# Substitutions in a nanobody against CutA

A tryptophan on a strand of the bacterial divalent-cation tolerance protein CutA offers a binder a broad aromatic face. The site also includes acidic residues, helical surface and proline-containing loops.

Target sequence: MSSRKIVLAYCTFPDRETAARICEILVREGTIACANVTTPHLAIYAWQGQVHKEEESAAWLKTTTTKKAALKERIRAIHPYQNPCLIFLDICDGLPDFLKWVYVQSL

Starting nanobody: DVQLVESGGGVVQPGGSLRLSCVASGYTRGINYIGWYRQAPGKEREKVAHIWGDFDGYYADSAKGRFTISRDESKNTVYLQMNSLRPEDTAAYYCRAIAGDGRPGYWGQGTLVTVSS

The predicted pose of the binder on its target:
Amino acid sequence: MSSRKIVLAYCTFPDRETAARICEILVREGTIACANVTTPHLAIYAWQGQVHKEEESAAWLKTTTTKKAALKERIRAIHPYQNPCLIFLDICDGLPDFLKWVYVQSL
Amino acid sequence: DVQLVESGGGVVQPGGSLRLSCVASGYTRGINYIGWYRQAPGKEREKVAHIWGDFDGYYADSAKGRFTISRDESKNTVYLQMNSLRPEDTAAYYCRAIAGDGRPGYWGQGTLVTVSS
Repeated sequence: MSSRKIVLAYCTFPDRETAARICEILVREGTIACANVTTPHLAIYAWQGQVHKEEESAAWLKTTTTKKAALKERIRAIHPYQNPCLIFLDICDGLPDFLKWVYVQSL
Repeated sequence: DVQLVESGGGVVQPGGSLRLSCVASGYTRGINYIGWYRQAPGKEREKVAHIWGDFDGYYADSAKGRFTISRDESKNTVYLQMNSLRPEDTAAYYCRAIAGDGRPGYWGQGTLVTVSS
């Protein structure tokens, strides 16, 4: 029930500083409740028939199901990539007080 | 494809100044992110500064107050003004741009900055 109102999002960024700035904006605006910015990682992808390797950073974002559209639109507006990775995972369970906190912060 | 060409590197005495340029060509959409990175011998590459959309410029702690990043959109050029240079600023300087063509980023070939007596 309460976990169905909360989603986890995964987003990637060109570097940690960009990730931190975007996540700060999203938290300040109430689009997400919180974010966990990871250490840099190796991103491997194909583009125009070639495999590329780049160092990137990621963030795990916690927000509500009703905020998914707003989050997608905000990321498209401010993210440096034209087609950034932003994907959502449903949450099947969690500590009730934490899920409630996420819900309240993302109203 | 987008191509990036850095210029303006050279040898300078401590306390001196240099202005680096990064010129983009082949680009069909405006660059919305460009950053300057540097790599000193035996060290990992580190970010120095970036311009991103309408946000204020970002500067690493080592660059704040001494370096200024700026853009001339009419020339598809980004500058790094480096003042009060120190020997520890000696490095190869690279620009990186994110163009609107869907690729995550492009790198230039680098320009060498040497700060020595």

Every structure and binding outcome here is computed rather than measured. Residues are numbered sequentially along each chain, not by an antibody scheme, and CDR1, CDR2 and CDR3 are the nanobody's binding loops.

## Trial 1: F55L/R103L

Q: Binder F55 in CDR2 rests on target I25, and binder R103 in CDR3 on target W47. What happens when both become leucine?

A: Predicted affinity falls, and the variant cannot be placed reliably on the target. Leucine may lack the reach of one or both original side chains.

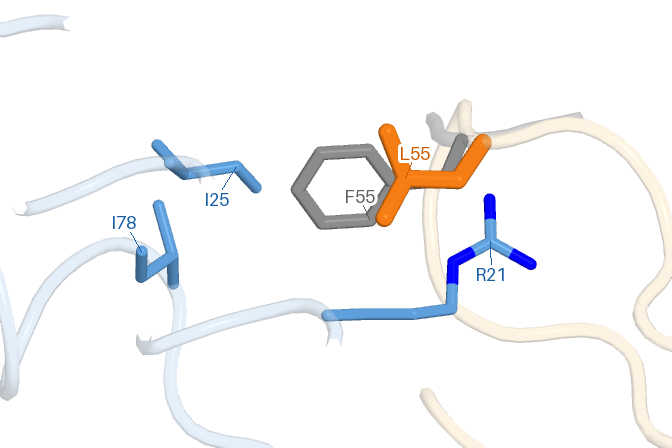
F55L is shown with the old side chain in gray, the new one in orange and target R21, I25 and I78 in blue. Only one of the repeated predictions is pictured each time, with dashes for its possible hydrogen bonds; the description keeps to bonds found in a majority of the models.

## Trial 2: Y58P/G102Y

Q: Binder Y58 in CDR2 lies against target E17, while G102 in CDR3 grazes target W47. How do proline and tyrosine fare in their places?

A: The pair is predicted to bind worse. No dependable binding geometry emerges. Proline could distort the backbone, or tyrosine could crowd CDR3.

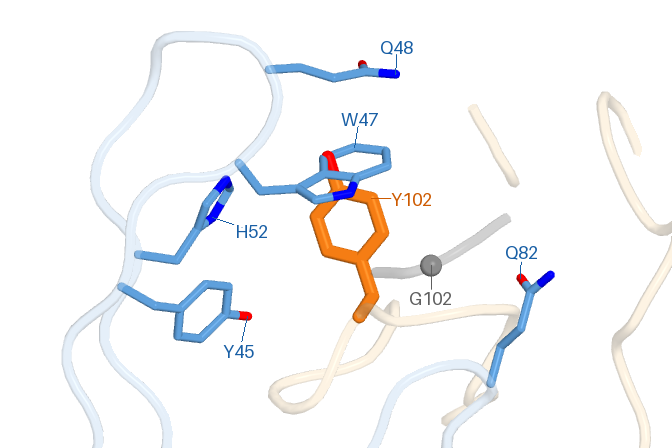
G102Y appears with target Y45, W47 and H52.

## Trial 3: Y106R

Q: Binder Y106 in CDR3 only brushes target W47. What does arginine do here?

A: Predicted affinity stays about the same, and the substitution is not kept. R106 finds no lasting contact, suggesting a peripheral position. Elsewhere, binder R96 trades target P14 for a salt bridge with target E54.

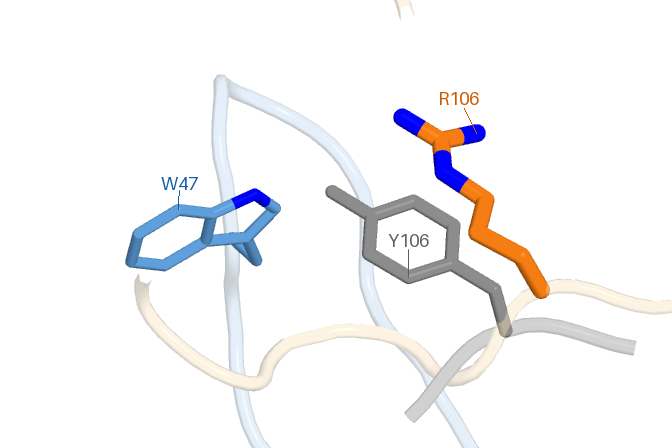
Y106R is drawn with target W47.

## Trial 4: Y58H/I98P

Q: Binder Y58 contacts target E17, and I98 in CDR3 sits against target P14, P80 and Y81. What if they become histidine and proline?

A: The variant is predicted to bind about as well and is set aside. H58 still meets target E17, while P98 loses target P80. The nanobody shifts, losing some hydrogen bonds and forming others, which may balance out.

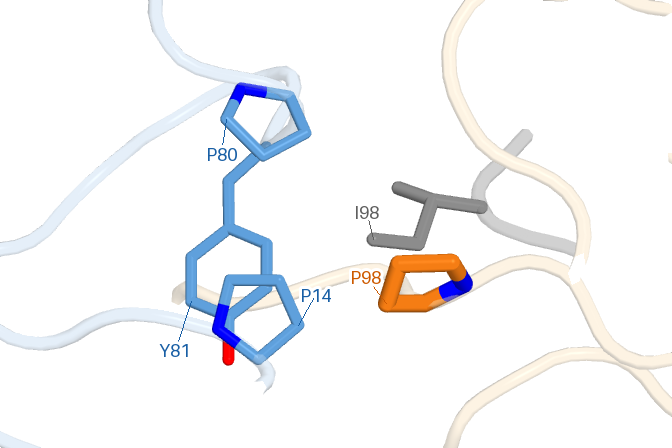
I98P is shown with target P14, P80 and Y81.

## Trial 5: N32L

Q: Binder N32 in CDR1 lightly touches target H79 and P80. How does leucine compare?

A: It is predicted to impair binding, and the nanobody's placement becomes uncertain. Leucine is similar in size to asparagine, but its side chain cannot hydrogen-bond, so the polar amide may matter here.

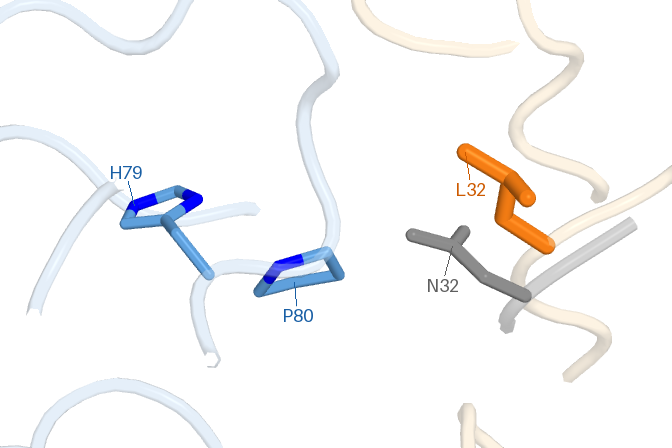
N32L appears beside target H79 and P80.

## Trial 6: G100S/D101V

Q: In the binder's CDR3, G100 skims target Q82 and D101 leans on target W47. What follows from serine and valine?

A: Predicted affinity barely moves, and neither is adopted. V101 moves onto target Y81 and P84, while S100 makes only glancing contact. New hydrogen bonds from the CDR3 backbone to target Q82 and Y45 may offset contacts lost at target P14 and D15.

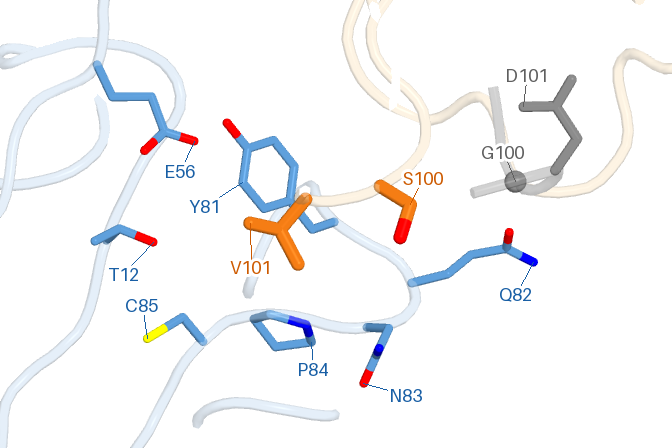
G100S/D101V is drawn with target Y81, Q82, N83 and P84.

## Trial 7: F55W/G102L

Q: Binder F55 touches target I25, and binder G102 just reaches target W47. What is the effect of enlarging them to tryptophan and leucine?

A: This design is predicted to bind worse, with no trustworthy model of the complex. Added bulk may be hard to accommodate at either position.

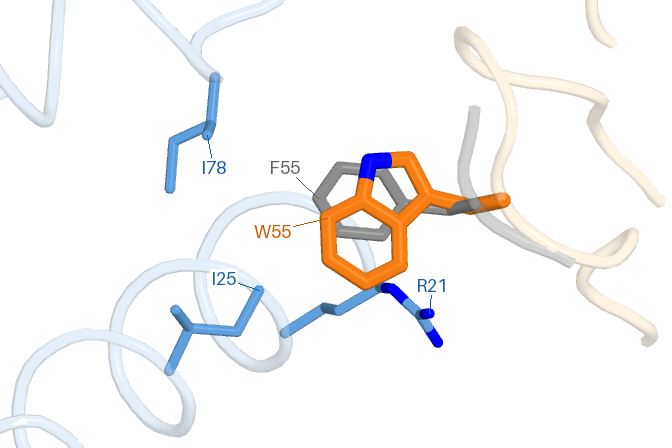
F55W is shown with target R21, I25 and I78.

## Trial 8: Y33V/P104L

Q: Binder Y33 in CDR1 hydrogen-bonds to target D15 and covers target P80, while P104 in CDR3 meets target Y45 and Y81. How do valine and leucine fare?

A: Together they are predicted to impair binding. The new contacts are uncertain. Valine has neither tyrosine's ring nor its hydroxyl, a plausible cause, though P104L may contribute.

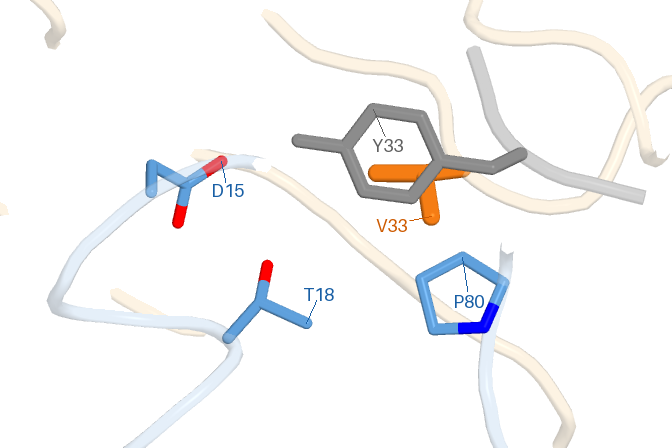
Y33V appears with target D15, T18 and P80.

## Trial 9: Y33E/W52T

Q: Binder Y33 bonds to target D15. Binder W52 in CDR2 nestles among target T18, R21, I22, I78 and P80, hydrogen-bonding to the I78 backbone. What if they become glutamate and threonine?

A: Predicted affinity falls, and no clear arrangement is found. Glutamate might repel target D15, and threonine probably leaves much of the tryptophan's space empty.

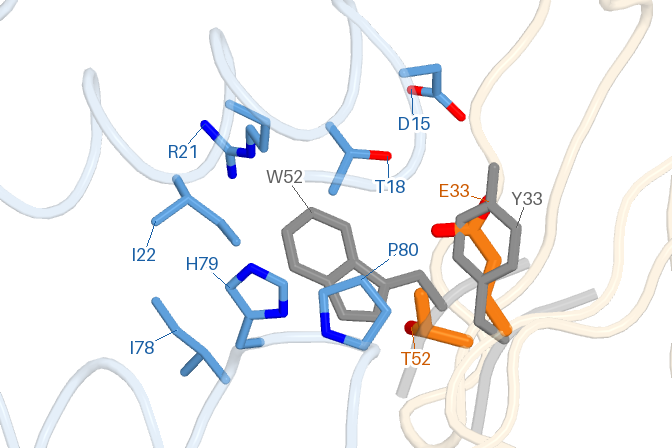
Y33E/W52T is drawn with target D15, T18, I22, I78 and P80.

## Trial 10: N32Y/R96I

Q: Binder N32 grazes target H79 and P80, while R96 in CDR3 touches target P14 and hydrogen-bonds to its backbone. What do tyrosine and isoleucine bring?

A: The variant is predicted to bind worse, and its orientation is unresolved. Isoleucine cannot reproduce arginine's hydrogen bonding, and tyrosine may be too large for position 32.

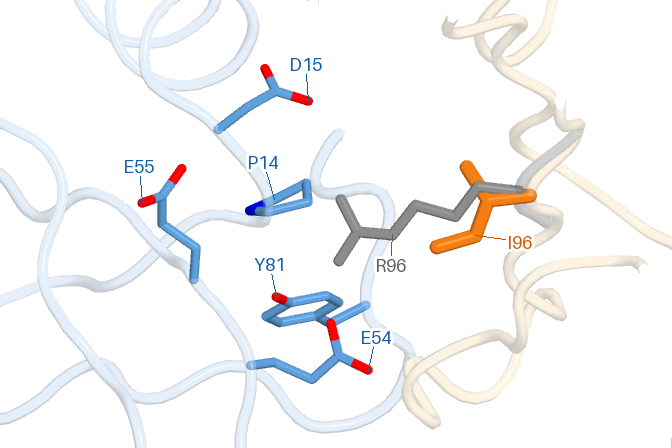
R96I is shown with target P14, D15 and E54.

## Trial 11: Y33F/F55L

Q: Binder Y33 engages target D15 and P80, and binder F55 target I25. How do phenylalanine at 33 and leucine at 55 compare?

A: Predicted affinity falls, leaving no reliable interface to inspect. Losing the hydroxyl that bonds to target D15 is a likely reason, although Y33F is not tested alone.

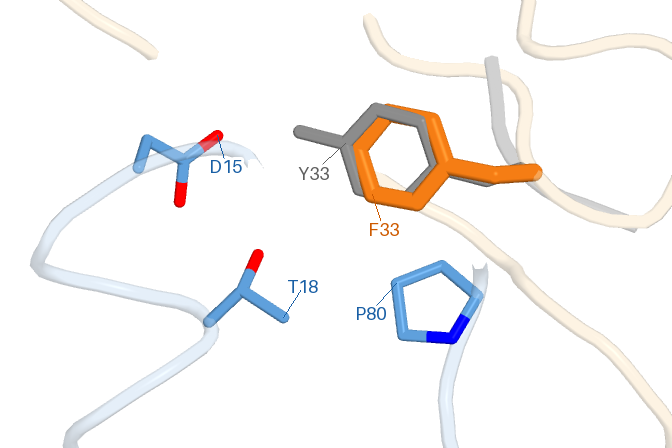
Y33F appears with target D15, T18 and P80.

## Trial 12: W52F

Q: Binder W52 lies against the target's helices and bonds to the backbone of target I78. What happens with phenylalanine?

A: This single substitution is predicted to impair binding. The complex is no longer modelled with confidence. An aromatic ring alone seems insufficient, pointing to tryptophan's larger surface, its ring NH or both.

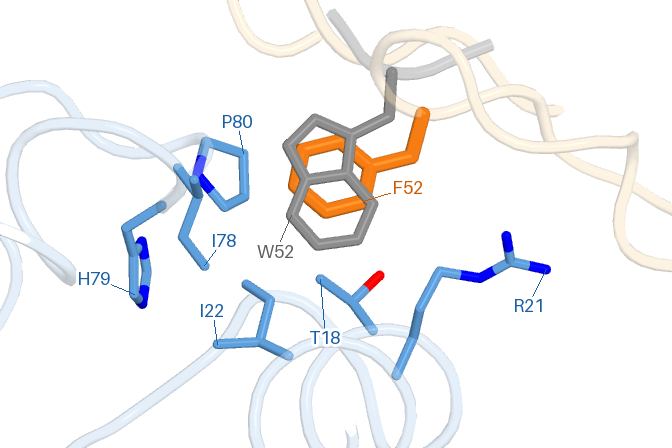
W52F is drawn with target T18, R21, I22, I78 and P80.

## Trial 13: R103K/P104I

Q: Binder R103 rests on target W47, and binder P104 on target Y45 and Y81. What do lysine and isoleucine do?

A: Predicted affinity rises, and this replaces the starting nanobody as the best design so far. K103 keeps the contact with target W47. I104 touches target Y45, E54, E56 and Y81, and its backbone hydrogen-bonds to Y45. Binder R96 gains a salt bridge with target E54. Replacing proline frees a backbone NH, which may explain the gain, but the two substitutions are not tested separately.

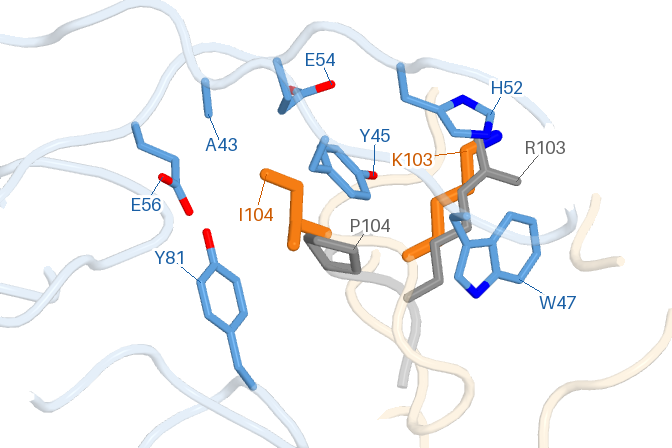
R103K/P104I is shown with target Y45, W47, E54, E56 and Y81.

## Trial 14: Y33K/I104R

Q: Binder Y33 bonds to target D15, and binder I104 lies by target Y45, E54, E56 and Y81. How do lysine and arginine fare near these acidic groups?

A: The design is predicted to bind far worse and has no credible placement. Opposite charges apparently do not make up for the close fit of tyrosine, isoleucine or both.

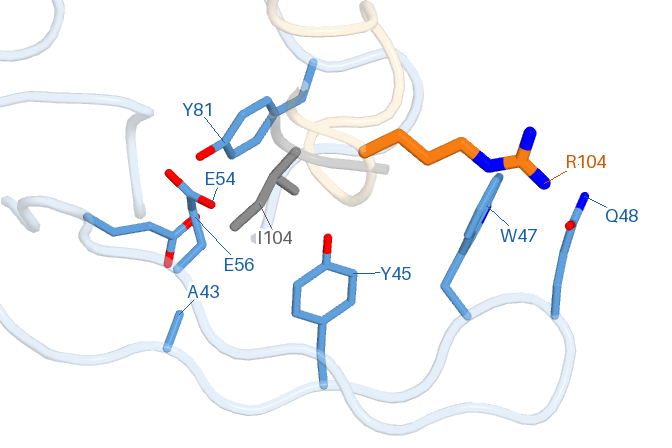
I104R appears with target Y45, E54, E56 and Y81.

## Trial 15: R96S

Q: Binder R96 forms a salt bridge with target E54 and a hydrogen bond to the backbone of target P14. What if it becomes serine?

A: Predicted affinity falls sharply, and the binding geometry is lost to uncertainty. Serine is short and neutral, so arginine's reach and charge probably matter greatly.

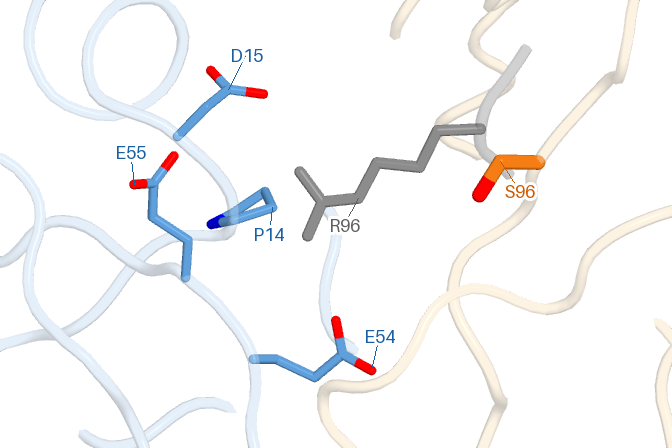
R96S is drawn with target P14, D15 and E54.

## Trial 16: D101T/K103T

Q: Binder D101 and K103 both press against target W47, with the D101 backbone also hydrogen-bonding to it. What is the effect of two threonines?

A: They are predicted to impair binding severely, and no convincing complex results. Short, branched threonine may fail to replace lysine's long contact surface or may reshape the loop.

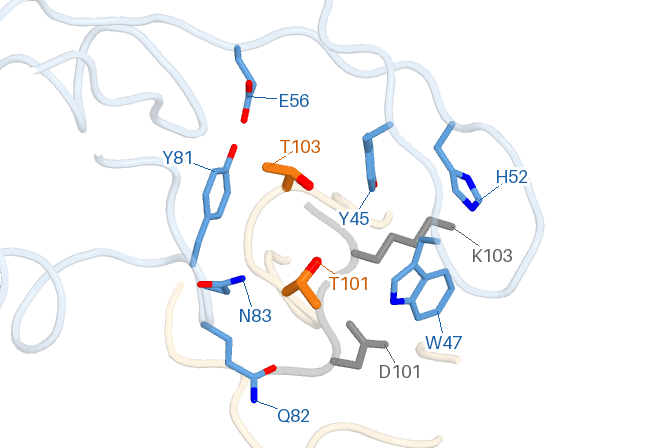
D101T/K103T is shown with target Y45, W47 and Y81.

## Trial 17: G102S

Q: Binder G102 makes only faint contact with target Y45 and W47. How does serine compare?

A: Serine is predicted to improve binding and joins the best design so far. It sits against target W47, and its backbone hydrogen-bonds to target Y45. Binder G100 gains a backbone-to-backbone bond with target Q82, and binder K103 reaches target Y81, though some contacts disappear, including binder R96's bond to target P14. A small side chain may settle the loop where the earlier tyrosine and leucine were perhaps too bulky.

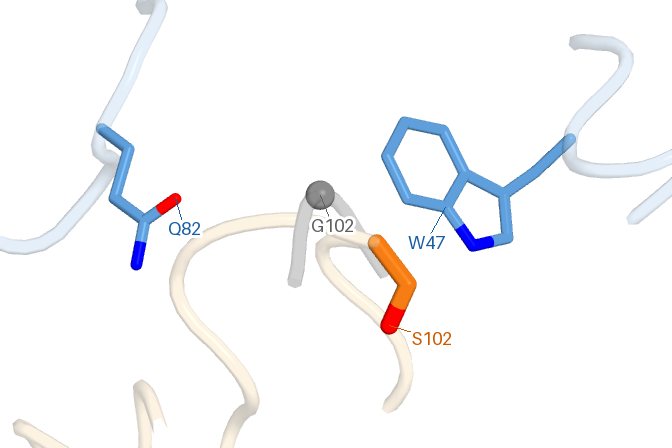
G102S appears with target W47 and Q82.

## Trial 18: G30N/Y58T

Q: Binder G30 in CDR1 hardly reaches target Q82, and binder Y58 lies on target E17. What follows from asparagine and threonine?

A: The pair is predicted to bind better, and both are carried forward. N30 hydrogen-bonds to target Q82 and T58 to target R21. Binder F55 and D56 also engage R21, and binder H50 bonds to target T18. The smaller threonine may let CDR2 close around R21, though either substitution could drive the gain.

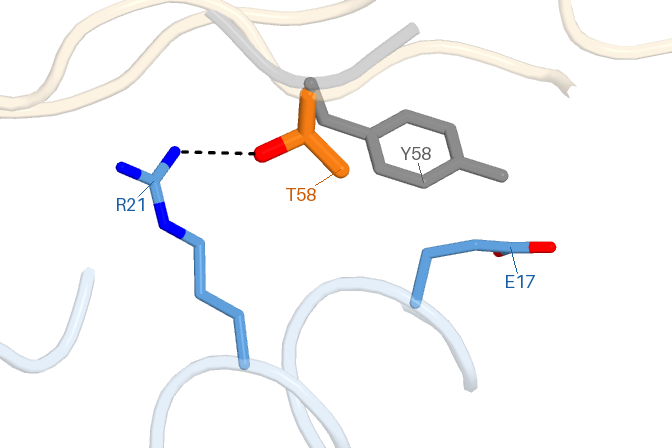
Y58T is drawn with target E17 and R21.

## Trial 19: F55L/G100S

Q: Binder F55 now touches target R21, I25 and I78, and binder G100 pairs its backbone with that of target Q82. What do leucine and serine change?

A: Predicted affinity is essentially level, so neither is kept. L55 largely withdraws from the target. S100 retains the backbone bond, adds another hydrogen bond to target Q82 and rests on target Y81. The loss and gain may cancel.

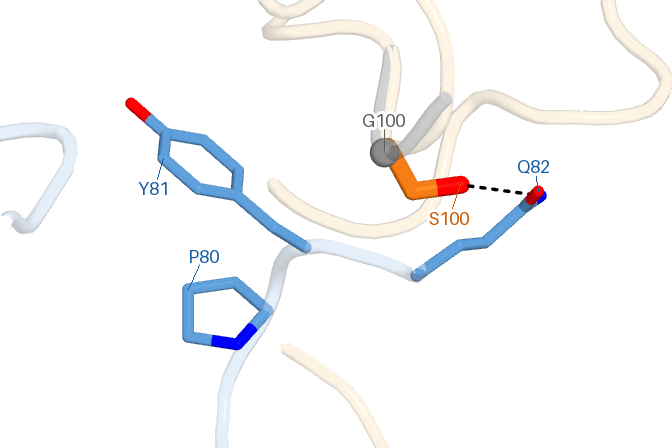
G100S is shown with target P80, Y81 and Q82.

## The design with G30N/Y58T/G102S/R103K/P104I

The overall best design comes from trial 18. It is predicted to bind far better than the starting nanobody, with moderate confidence in the modelled interface.

Final sequence: DVQLVESGGGVVQPGGSLRLSCVASGYTRNINYIGWYRQAPGKEREKVAHIWGDFDGTYADSAKGRFTISRDESKNTVYLQMNSLRPEDTAAYYCRAIAGDSKIGYWGQGTLVTVSS

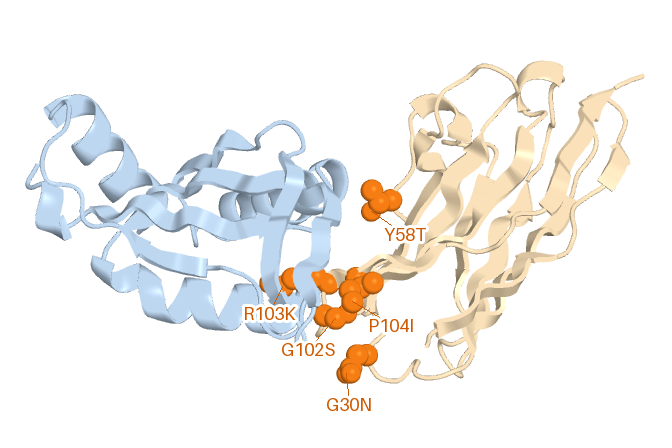
The whole complex shows the target in pale blue and the binder in pale orange, with side chains that differ from the start as orange spheres.

## What CutA wants from a binder

Against the target's helices, the predictions favor tryptophan at binder position 52, which combines broad packing with a hydrogen bond to the target backbone. The target's acidic residues suit specific partners: binder R96 for target E54, binder Y33 for target D15, and the binder's framework K47 for target D15 and E17. Single substitutions support W52 and R96, whereas Y33 is only changed in pairs and K47 is untested.

Along the target's aromatic residues, the predictions favor a small serine at binder position 102, with lysine at 103 and isoleucine at 104 as a pair. In the final model, these lie against target W47, Y81 and H52 respectively, while the CDR3 backbone bonds to target Y45 and Q82. Compact polar side chains complete the interface: binder N30 for target Q82, binder N32 for the backbone of target P80, and binder T58 for target R21.

The predictions argue against shrinking binder W52 or R96 and against leucine at 32. With less certainty, because the evidence comes from paired substitutions, they also discourage replacing binder Y33, adding bulk at 102 and using short, neutral side chains at 103.